Student: One residue stands out at this site, a phenylalanine at the end of a target helix, flanked by polar and charged neighbors. The target is a peptidoglycan binding-like domain-containing protein from Bacillaceae, and the design is a 65-residue minibinder.

Target: MVSIQKTLNSRYDAGLVEDGINGPKTQTALIKALQTELNKQFNKKLVVDGEWGAKTKAAIVTLEKGAKGNLTWILQASLYTEGYNPGSLDSVFGKGTEAALEKFQKAKKITADKKAGKASFAELFAA

Starting binder: QSPFAKLSKEQKADVIFNLKNGNTRGEIYQPLLQAAMEANGDGDNPPVSEEQRELIEQVVKEIFQ

The predicted pose of the binder on its target:
Amino acid sequence: MVSIQKTLNSRYDAGLVEDGINGPKTQTALIKALQTELNKQFNKKLVVDGEWGAKTKAAIVTLEKGAKGNLTWILQASLYTEGYNPGSLDSVFGKGTEAALEKFQKAKKITADKKAGKASFAELFAA
Amino acid sequence: QSPFAKLSKEQKADVIFNLKNGNTRGEIYQPLLQAAMEANGDGDNPPVSEEQRELIEQVVKEIFQ
Repeated sequence: MVSIQKTLNSRYDAGLVEDGINGPKTQTALIKALQTELNKQFNKKLVVDGEWGAKTKAAIVTLEKGAKGNLTWILQASLYTEGYNPGSLDSVFGKGTEAALEKFQKAKKITADKKAGKASFAELFAA
Repeated sequence: QSPFAKLSKEQKADVIFNLKNGNTRGEIYQPLLQAAMEANGDGDNPPVSEEQRELIEQVVKEIFQ
């Protein structure tokens, strides 16, 4: 948890207290990171406001095994904060991320296709 | 015909956009994959053919020689 908060602070200037506590500010920072990367990689032109709104929901893209980069790190961090350990938070969608995602999908009773698309991200950020 | 020339118009634009932003190899791959998914269907995670995946891999390999 502390490493997630440190990465959010260093990569996205989140201003979190690095206390290892998964609170609302940590979850808001994860959504802001997601919006930032969707803008940077997919030109989605989202307002980086940390809100799980209609434009952010529509902008979600699918991550699957073999994906690499900051979006994959955000998925790994979000799974970890939900209690699904992907192993190393290394920004690489490998077997550990795939297994954690499948367990998450089964627990949330969505299609357990091991691909993190709109349904999986909606469940991760269902606040 | 080069792998890049075989991409859709949208995919070519995605490559150019990501190169301008200095994005990583994986960050160039992902938009190409997403465009293929969206072209193939409207579902949550539309399947992508092995042929489409191979073309995308060839393009990324060519860019990062």

What kind of evidence do we have?

Tutor: Each complex is a computed model, and each binding outcome is a prediction drawn from it rather than a measurement. Every step makes one substitution in the incumbent, the best binder so far.

Student: What does Gln34 to Leu do in the binder's second helix?

Tutor: It is predicted to bind worse. Neither the start nor this variant has a reliable placement on the target, so contacts cannot say why.

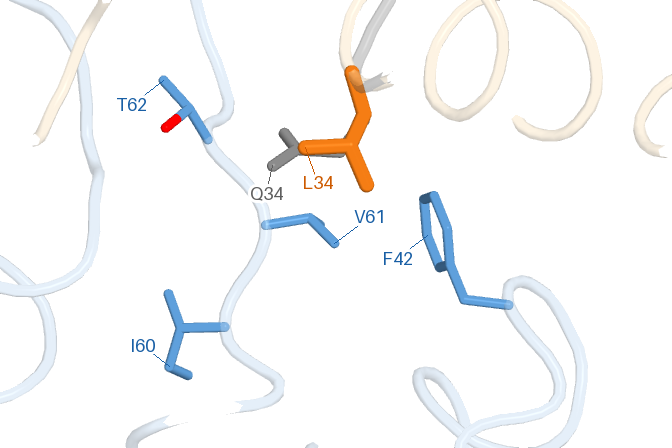
Binder Gln34 to Leu, with the old side chain in gray, the new one in orange, and target Phe42, Ile60, Val61 and Thr62 in blue. In every panel, a dashed line is a polar contact in that particular model; some don't hold up in repeat predictions, and the text doesn't count them.

Student: And Asn18 to Gln, in the first helix?

Tutor: Predicted affinity is about the same. The amide gains a little reach, but the binding arrangement remains uncertain, and the start stays the incumbent.

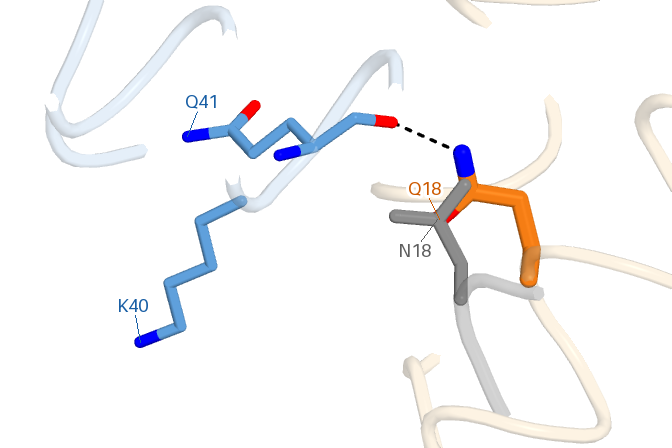
Binder Asn18 to Gln, with target Lys40 and Gln41.

Student: What about Gln30 to Arg, in the second helix?

Tutor: The calculation disfavors it. A neutral amide becomes a longer, positive side chain, though there is no dependable complex in which to interpret that.

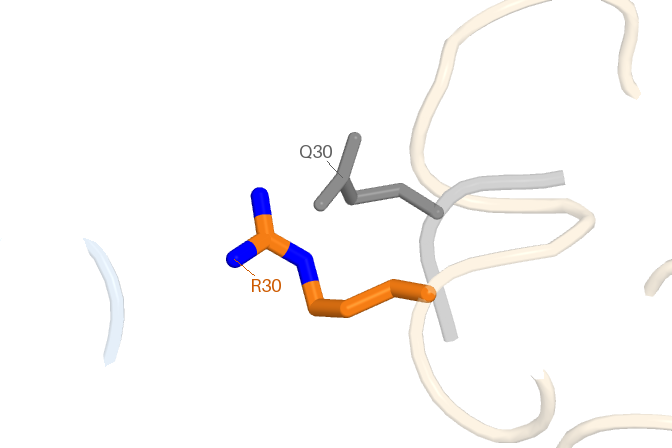
Binder Gln30 to Arg, with the old binder laid onto the new pose and no target residue close enough to draw.

Student: How does Arg53 to Leu fare in the third helix?

Tutor: Predicted affinity falls. This trades a charge for a hydrophobic group, but both placements are too uncertain to supply a reason.

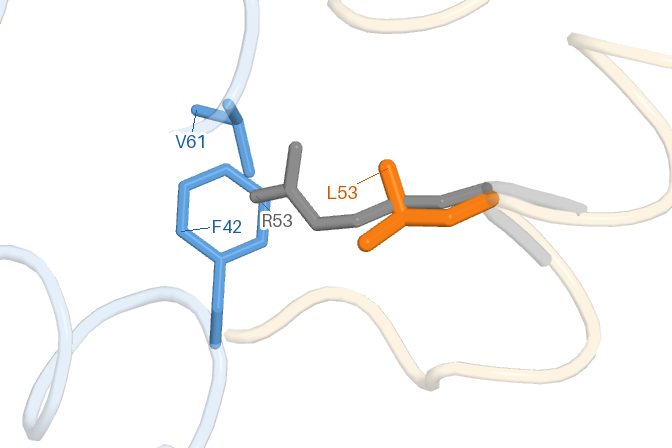
Binder Arg53 to Leu, with the old binder laid onto the new pose beside target Phe42 and Val61.

Student: Next is Gly26 to Asp, in the second helix.

Tutor: That is predicted to bind better and becomes the incumbent. The binder now has a well-defined position, with Asp26 resting against target Lys68. A carboxylate plausibly suits that positive neighbor, and replacing a flexible glycine may also steady the helix.

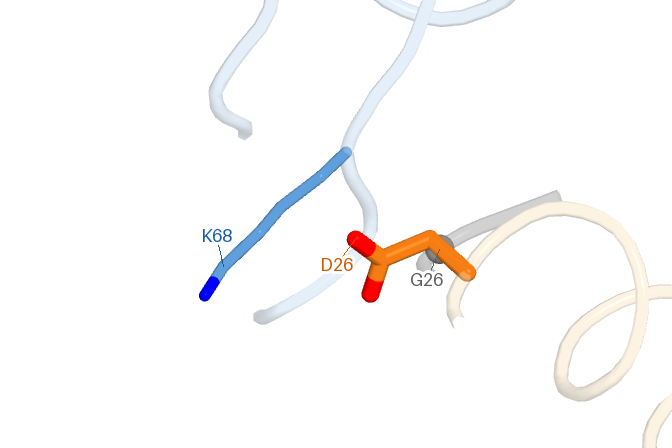
Binder Gly26 to Asp, with target Lys68.

Student: With Asp26 in place, what comes of Phe17 to Tyr in the first helix?

Tutor: The prediction is essentially unchanged, so Phe17 stays. Either ring lies against target Asn43. Tyrosine adds hydrogen bonding to the backbone of target Asn39 and Lys40, while binder Gln30 loses its hydrogen bond to the backbone of target Lys68. The gain and loss may cancel.

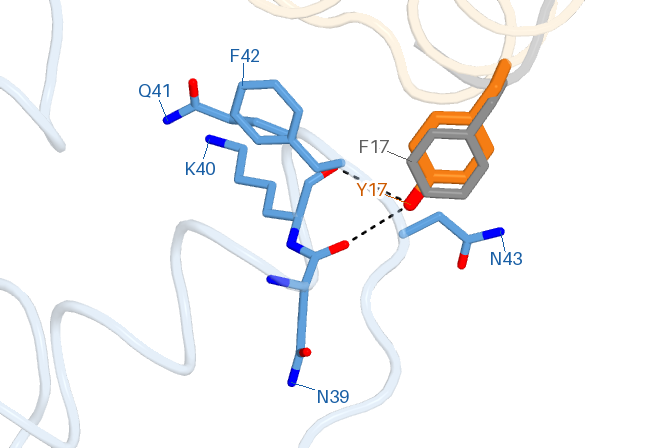
Binder Phe17 to Tyr, with the target stretch from Asn39 to Asn43.

Student: And Asp26 to Glu?

Tutor: It is predicted to bind worse. Aspartate sits against target Lys68, whereas the glutamate variant cannot be placed with confidence. Both are negative, so the shorter reach seems to matter in addition to any benefit from charge.

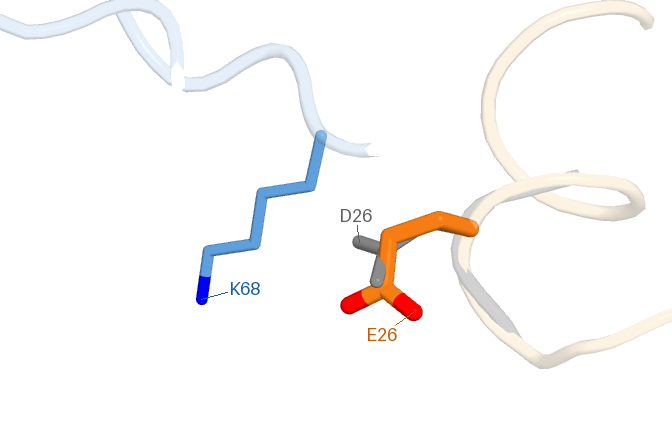
Binder Asp26 to Glu, with target Lys68.

Student: What happens with Leu33 to Met, further along that helix?

Tutor: Predicted affinity falls sharply. Leu33 contacts target Glu64, and with methionine the complex is no longer well defined. Branched leucine may hold the local shape better than a flexible chain does.

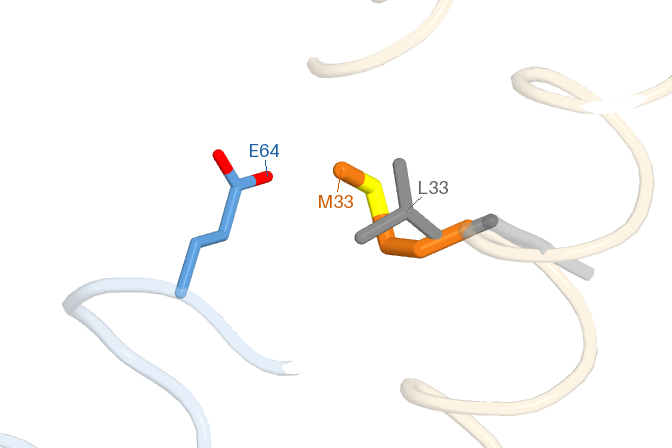
Binder Leu33 to Met, with target Glu64.

Student: How about Arg53 to Ser?

Tutor: The calculation strongly disfavors it. Arg53 forms a salt bridge with target Glu64, despite lying near the positive target Lys115. Serine has neither the length nor the charge for that pairing, which may be why the binder's placement becomes uncertain.

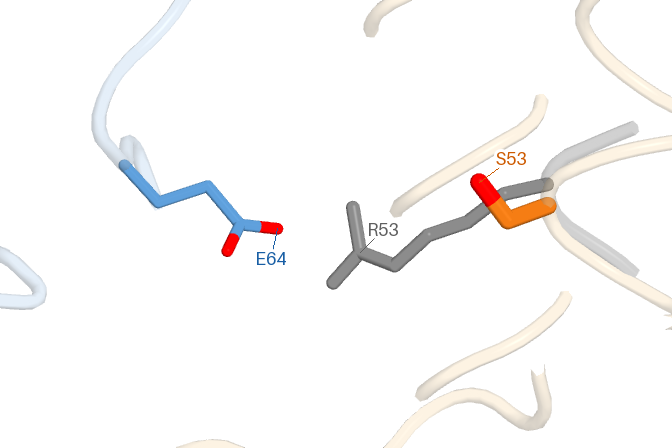
Binder Arg53 to Ser, with target Glu64.

Student: What does Met37 to Arg do in the second helix?

Tutor: Predicted affinity rises, and Arg37 joins Asp26 in the incumbent. Methionine simply leans on target Thr62. Arginine keeps that contact, hydrogen-bonds to the Thr62 backbone and forms a salt bridge with target Glu64. Its long stem can pack much as methionine does while its tip finds polar partners. This apparently outweighs losses elsewhere: binder Gln30 gives up its bond to the target Lys68 backbone, and binder Leu33 comes off Glu64.

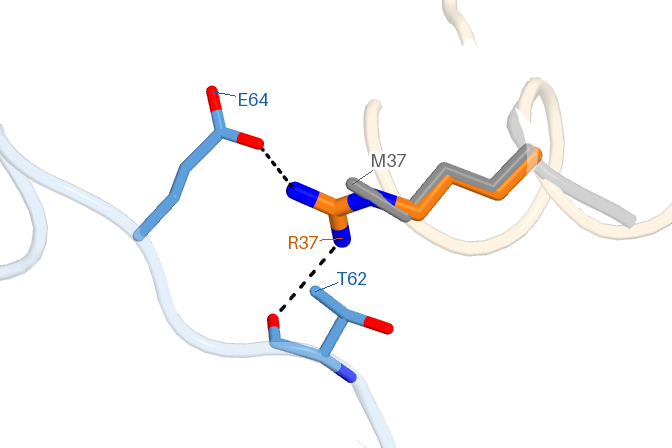
Binder Met37 to Arg, with target Thr62 and Glu64.

Student: And next door, Glu38 to Gln?

Tutor: It is predicted to bind worse. Both side chains only graze target Lys44, so the contacts do not explain the difference. Losing a longer-range attraction to that lysine is one possibility.

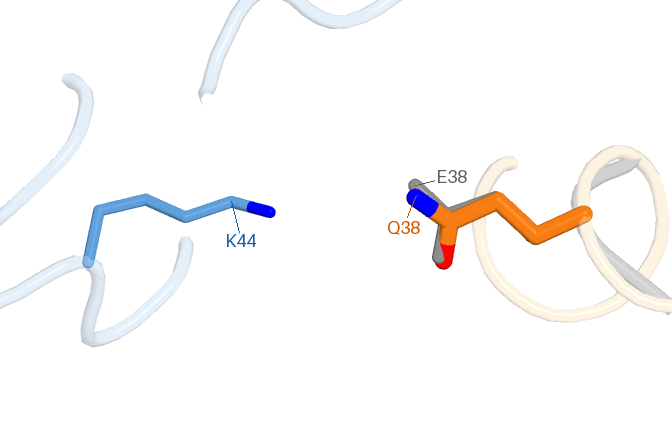
Binder Glu38 to Gln, with target Lys44.

Student: How does Gln30 to Arg fare on this incumbent?

Tutor: It is disfavored here too. Glutamine lightly brushes target Phe42, Thr62 and Ala67, and arginine makes fuller contact with Phe42 and Ala67. However, binder Arg37 loses its hydrogen bond to the Thr62 backbone and ends up near the like charge of target Lys115. The extra packing seems to come at a neighbor's expense.

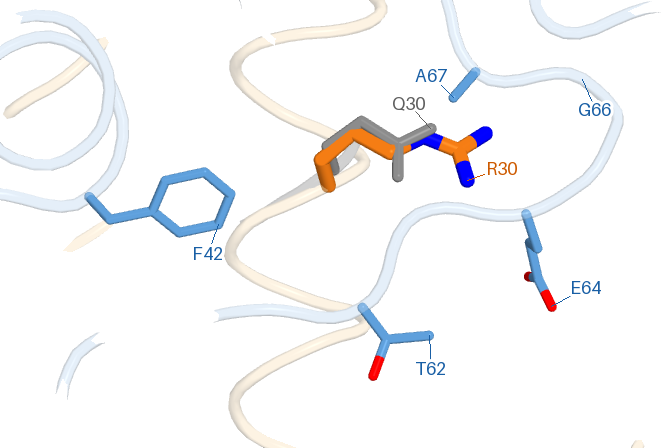
Binder Gln30 to Arg, with target Phe42, Thr62, Glu64 and Ala67.

Student: What about Arg53 to Asp?

Tutor: Predicted affinity drops. The salt bridge to target Glu64 disappears, and aspartate finds no lasting contact in its place. Leucine, serine and aspartate all fall short here, which suggests that a long, positive side chain is what counts.

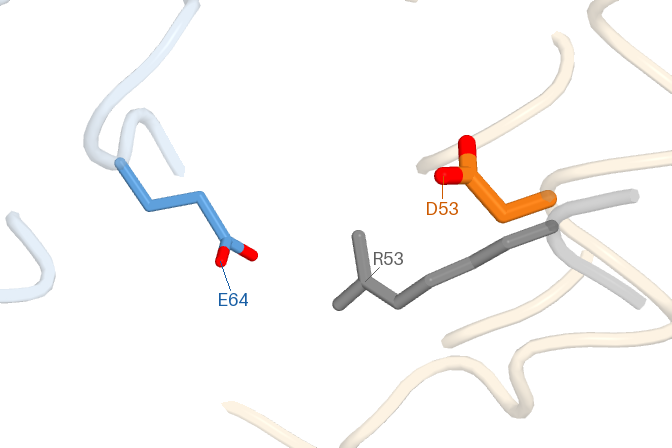
Binder Arg53 to Asp, with target Glu64.

Student: What follows from Asn45 to Gly, in the loop after the second helix?

Tutor: It is predicted to bind far worse. Asn45 hydrogen-bonds to target Thr62, Asp113 and the backbone of Lys115, while nestling against Thr62 and Lys115. Glycine has no side chain to link those target loops and probably loosens the binder's own loop. The variant has no reliable binding arrangement.

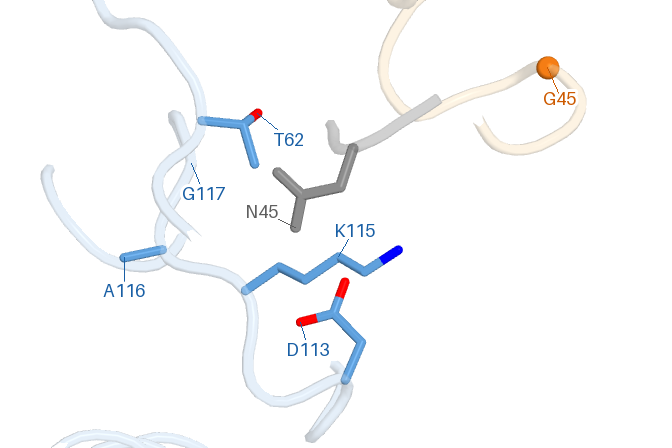
Binder Asn45 to Gly, laid onto the earlier design's pose, with target Thr62, Asp113 and Lys115.

Student: And Glu27 to Leu, back in the second helix?

Tutor: Predicted affinity falls steeply. Glu27 lies against target Gln41, and with leucine the placement becomes doubtful. Glu27 is also near target Glu37, so removing its charge might have been expected to help. A polar side chain may simply suit Gln41 better, though the contacts do not account for so large a drop.

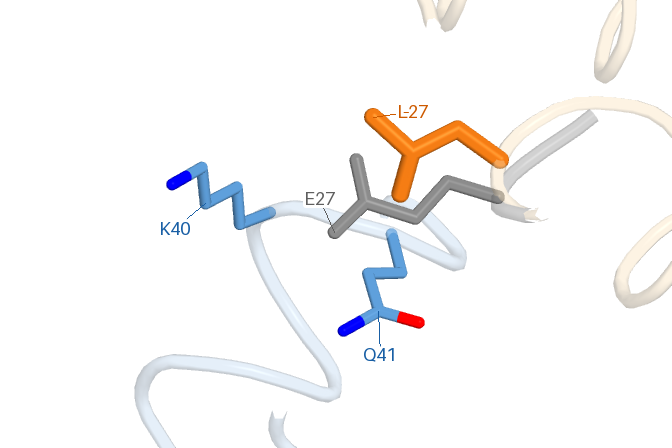
Binder Glu27 to Leu, with target Lys40 and Gln41.

Student: How does Gln30 to Lys turn out?

Tutor: The calculation disfavors it heavily. Glutamine's glancing contacts with target Phe42, Thr62 and Ala67 give way to a poorly defined complex. Together with the arginine results, this suggests that long, positive side chains do not suit this position.

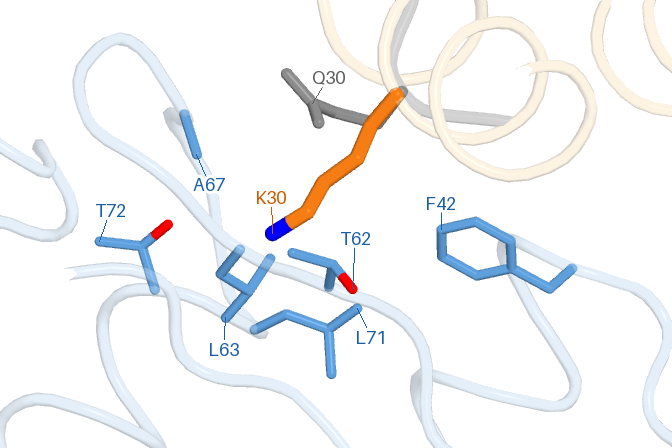
Binder Gln30 to Lys, laid onto the earlier design's pose, with target Phe42, Thr62 and Ala67.

Student: What about Phe17 to Trp?

Tutor: It is predicted to bind worse. The larger ring keeps the contact with target Asn43 and spreads onto Lys40 and Gln41, so the contacts offer no clear cause. As with tyrosine, touching more of the target brings no predicted gain.

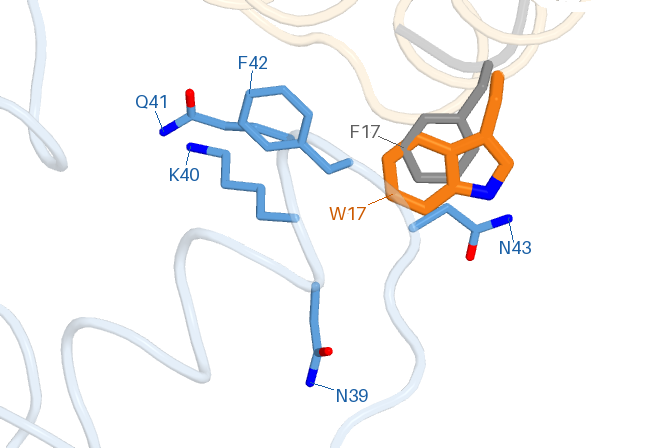
Binder Phe17 to Trp, with the target stretch from Asn39 to Asn43.

Student: And Pro31 to Phe, in the second helix?

Tutor: The calculation favors it, and Phe31 enters the incumbent. Both residues contact target Phe42, the phenylalanine you pointed out. An aromatic ring probably offers it a broader nonpolar surface, and removing proline may also help the helix.

The nearby hydrogen bonds to the target backbone rearrange as well. Binder Asn21 takes over Lys40 from binder Asn23, which in turn takes over Gln41 from binder Asn18. This step cannot separate those effects.

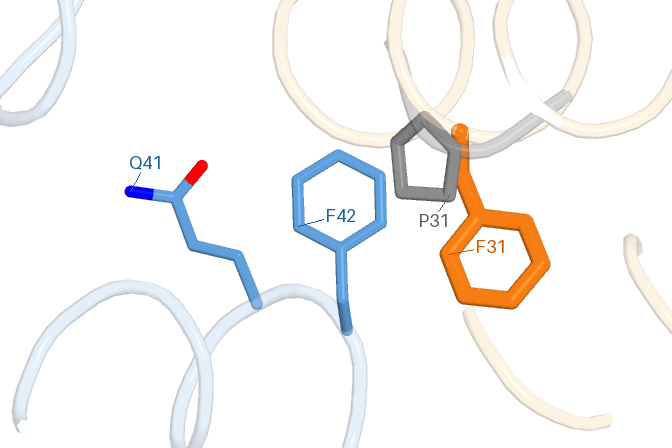
Binder Pro31 to Phe, with target Gln41 and Phe42.

Student: What does Asp44 to Pro do in the binder's loop?

Tutor: It is predicted to bind much worse. Although close to the like charge of target Asp113, Asp44 hydrogen-bonds to the backbone of target Lys118 and Ala119 and rests on Ala119. Those residues begin a helix, where exposed backbone NH groups typically welcome a carboxylate. Proline merely skims target Thr62. Binder Asn45 also loses its packing against Thr62 and its bond to the target Lys115 backbone, suggesting that the loop is distorted.

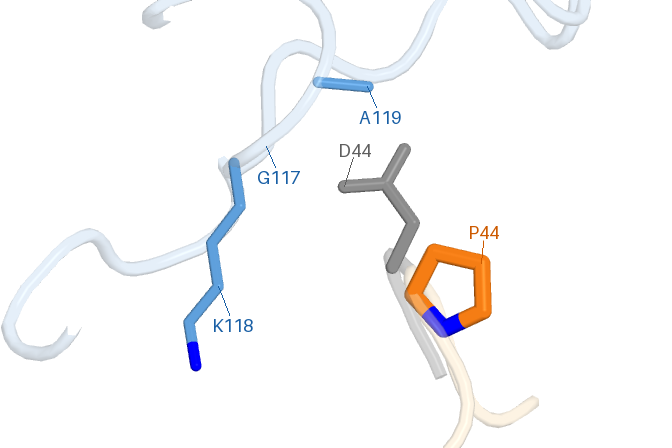
Binder Asp44 to Pro, with target Gly117, Lys118 and Ala119.

Student: Which design ranks highest overall?

Tutor: The one carrying Gly26 to Asp, Met37 to Arg and Pro31 to Phe. It is predicted to bind far better than the start, and its interface is modeled with confidence.

Final binder: QSPFAKLSKEQKADVIFNLKNGNTRDEIYQFLLQAAREANGDGDNPPVSEEQRELIEQVVKEIFQ

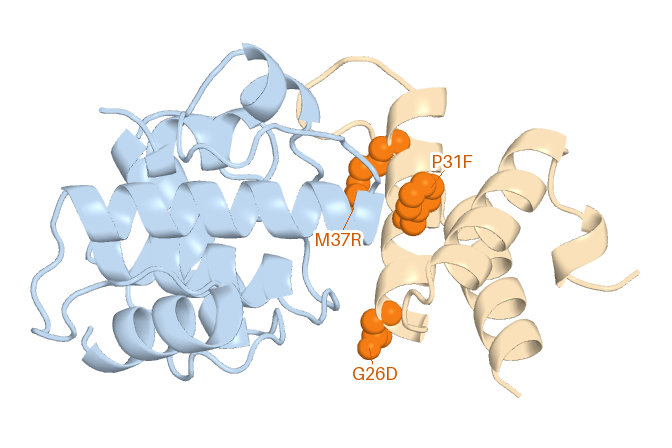
The whole final complex, with the target in pale blue, the binder in pale orange and the side chains that differ from the start as orange spheres.

Student: So what does this target want from a binder?

Tutor: The predictions favor an aromatic contact surrounded by well-fitted polar ones. Binder Phe31 meets target Phe42, supported by binder Gln34, which touches Phe42 and Val61 and hydrogen-bonds to the Thr62 backbone. Arginines at binder positions 37 and 53 pair with target Glu64, and a short acidic residue at 26 lies against target Lys68.

In the binder's loop, they favor the compact hydrogen-bonding side chains of Asp44 and Asn45, which between them reach target Thr62, Asp113 and the backbone of Lys115, Lys118 and Ala119. Elsewhere, binder Asn21 and Asn23 bond to the backbone of target Lys40 and Gln41, while binder Phe17, Glu27 and Gln30 rest against target Asn43, Gln41 and Ala67, respectively.

They disfavor leucine at binder positions 27 and 34, positive charge at 30, tryptophan at 17, proline at 44, glycine at 45 and the loss of Arg53. Even conservative substitutions at 26, 33 and 38 lower predicted affinity. Above all, the predictions favor side chains whose length and chemistry fit their partners, since added contact alone can leave a design no better off.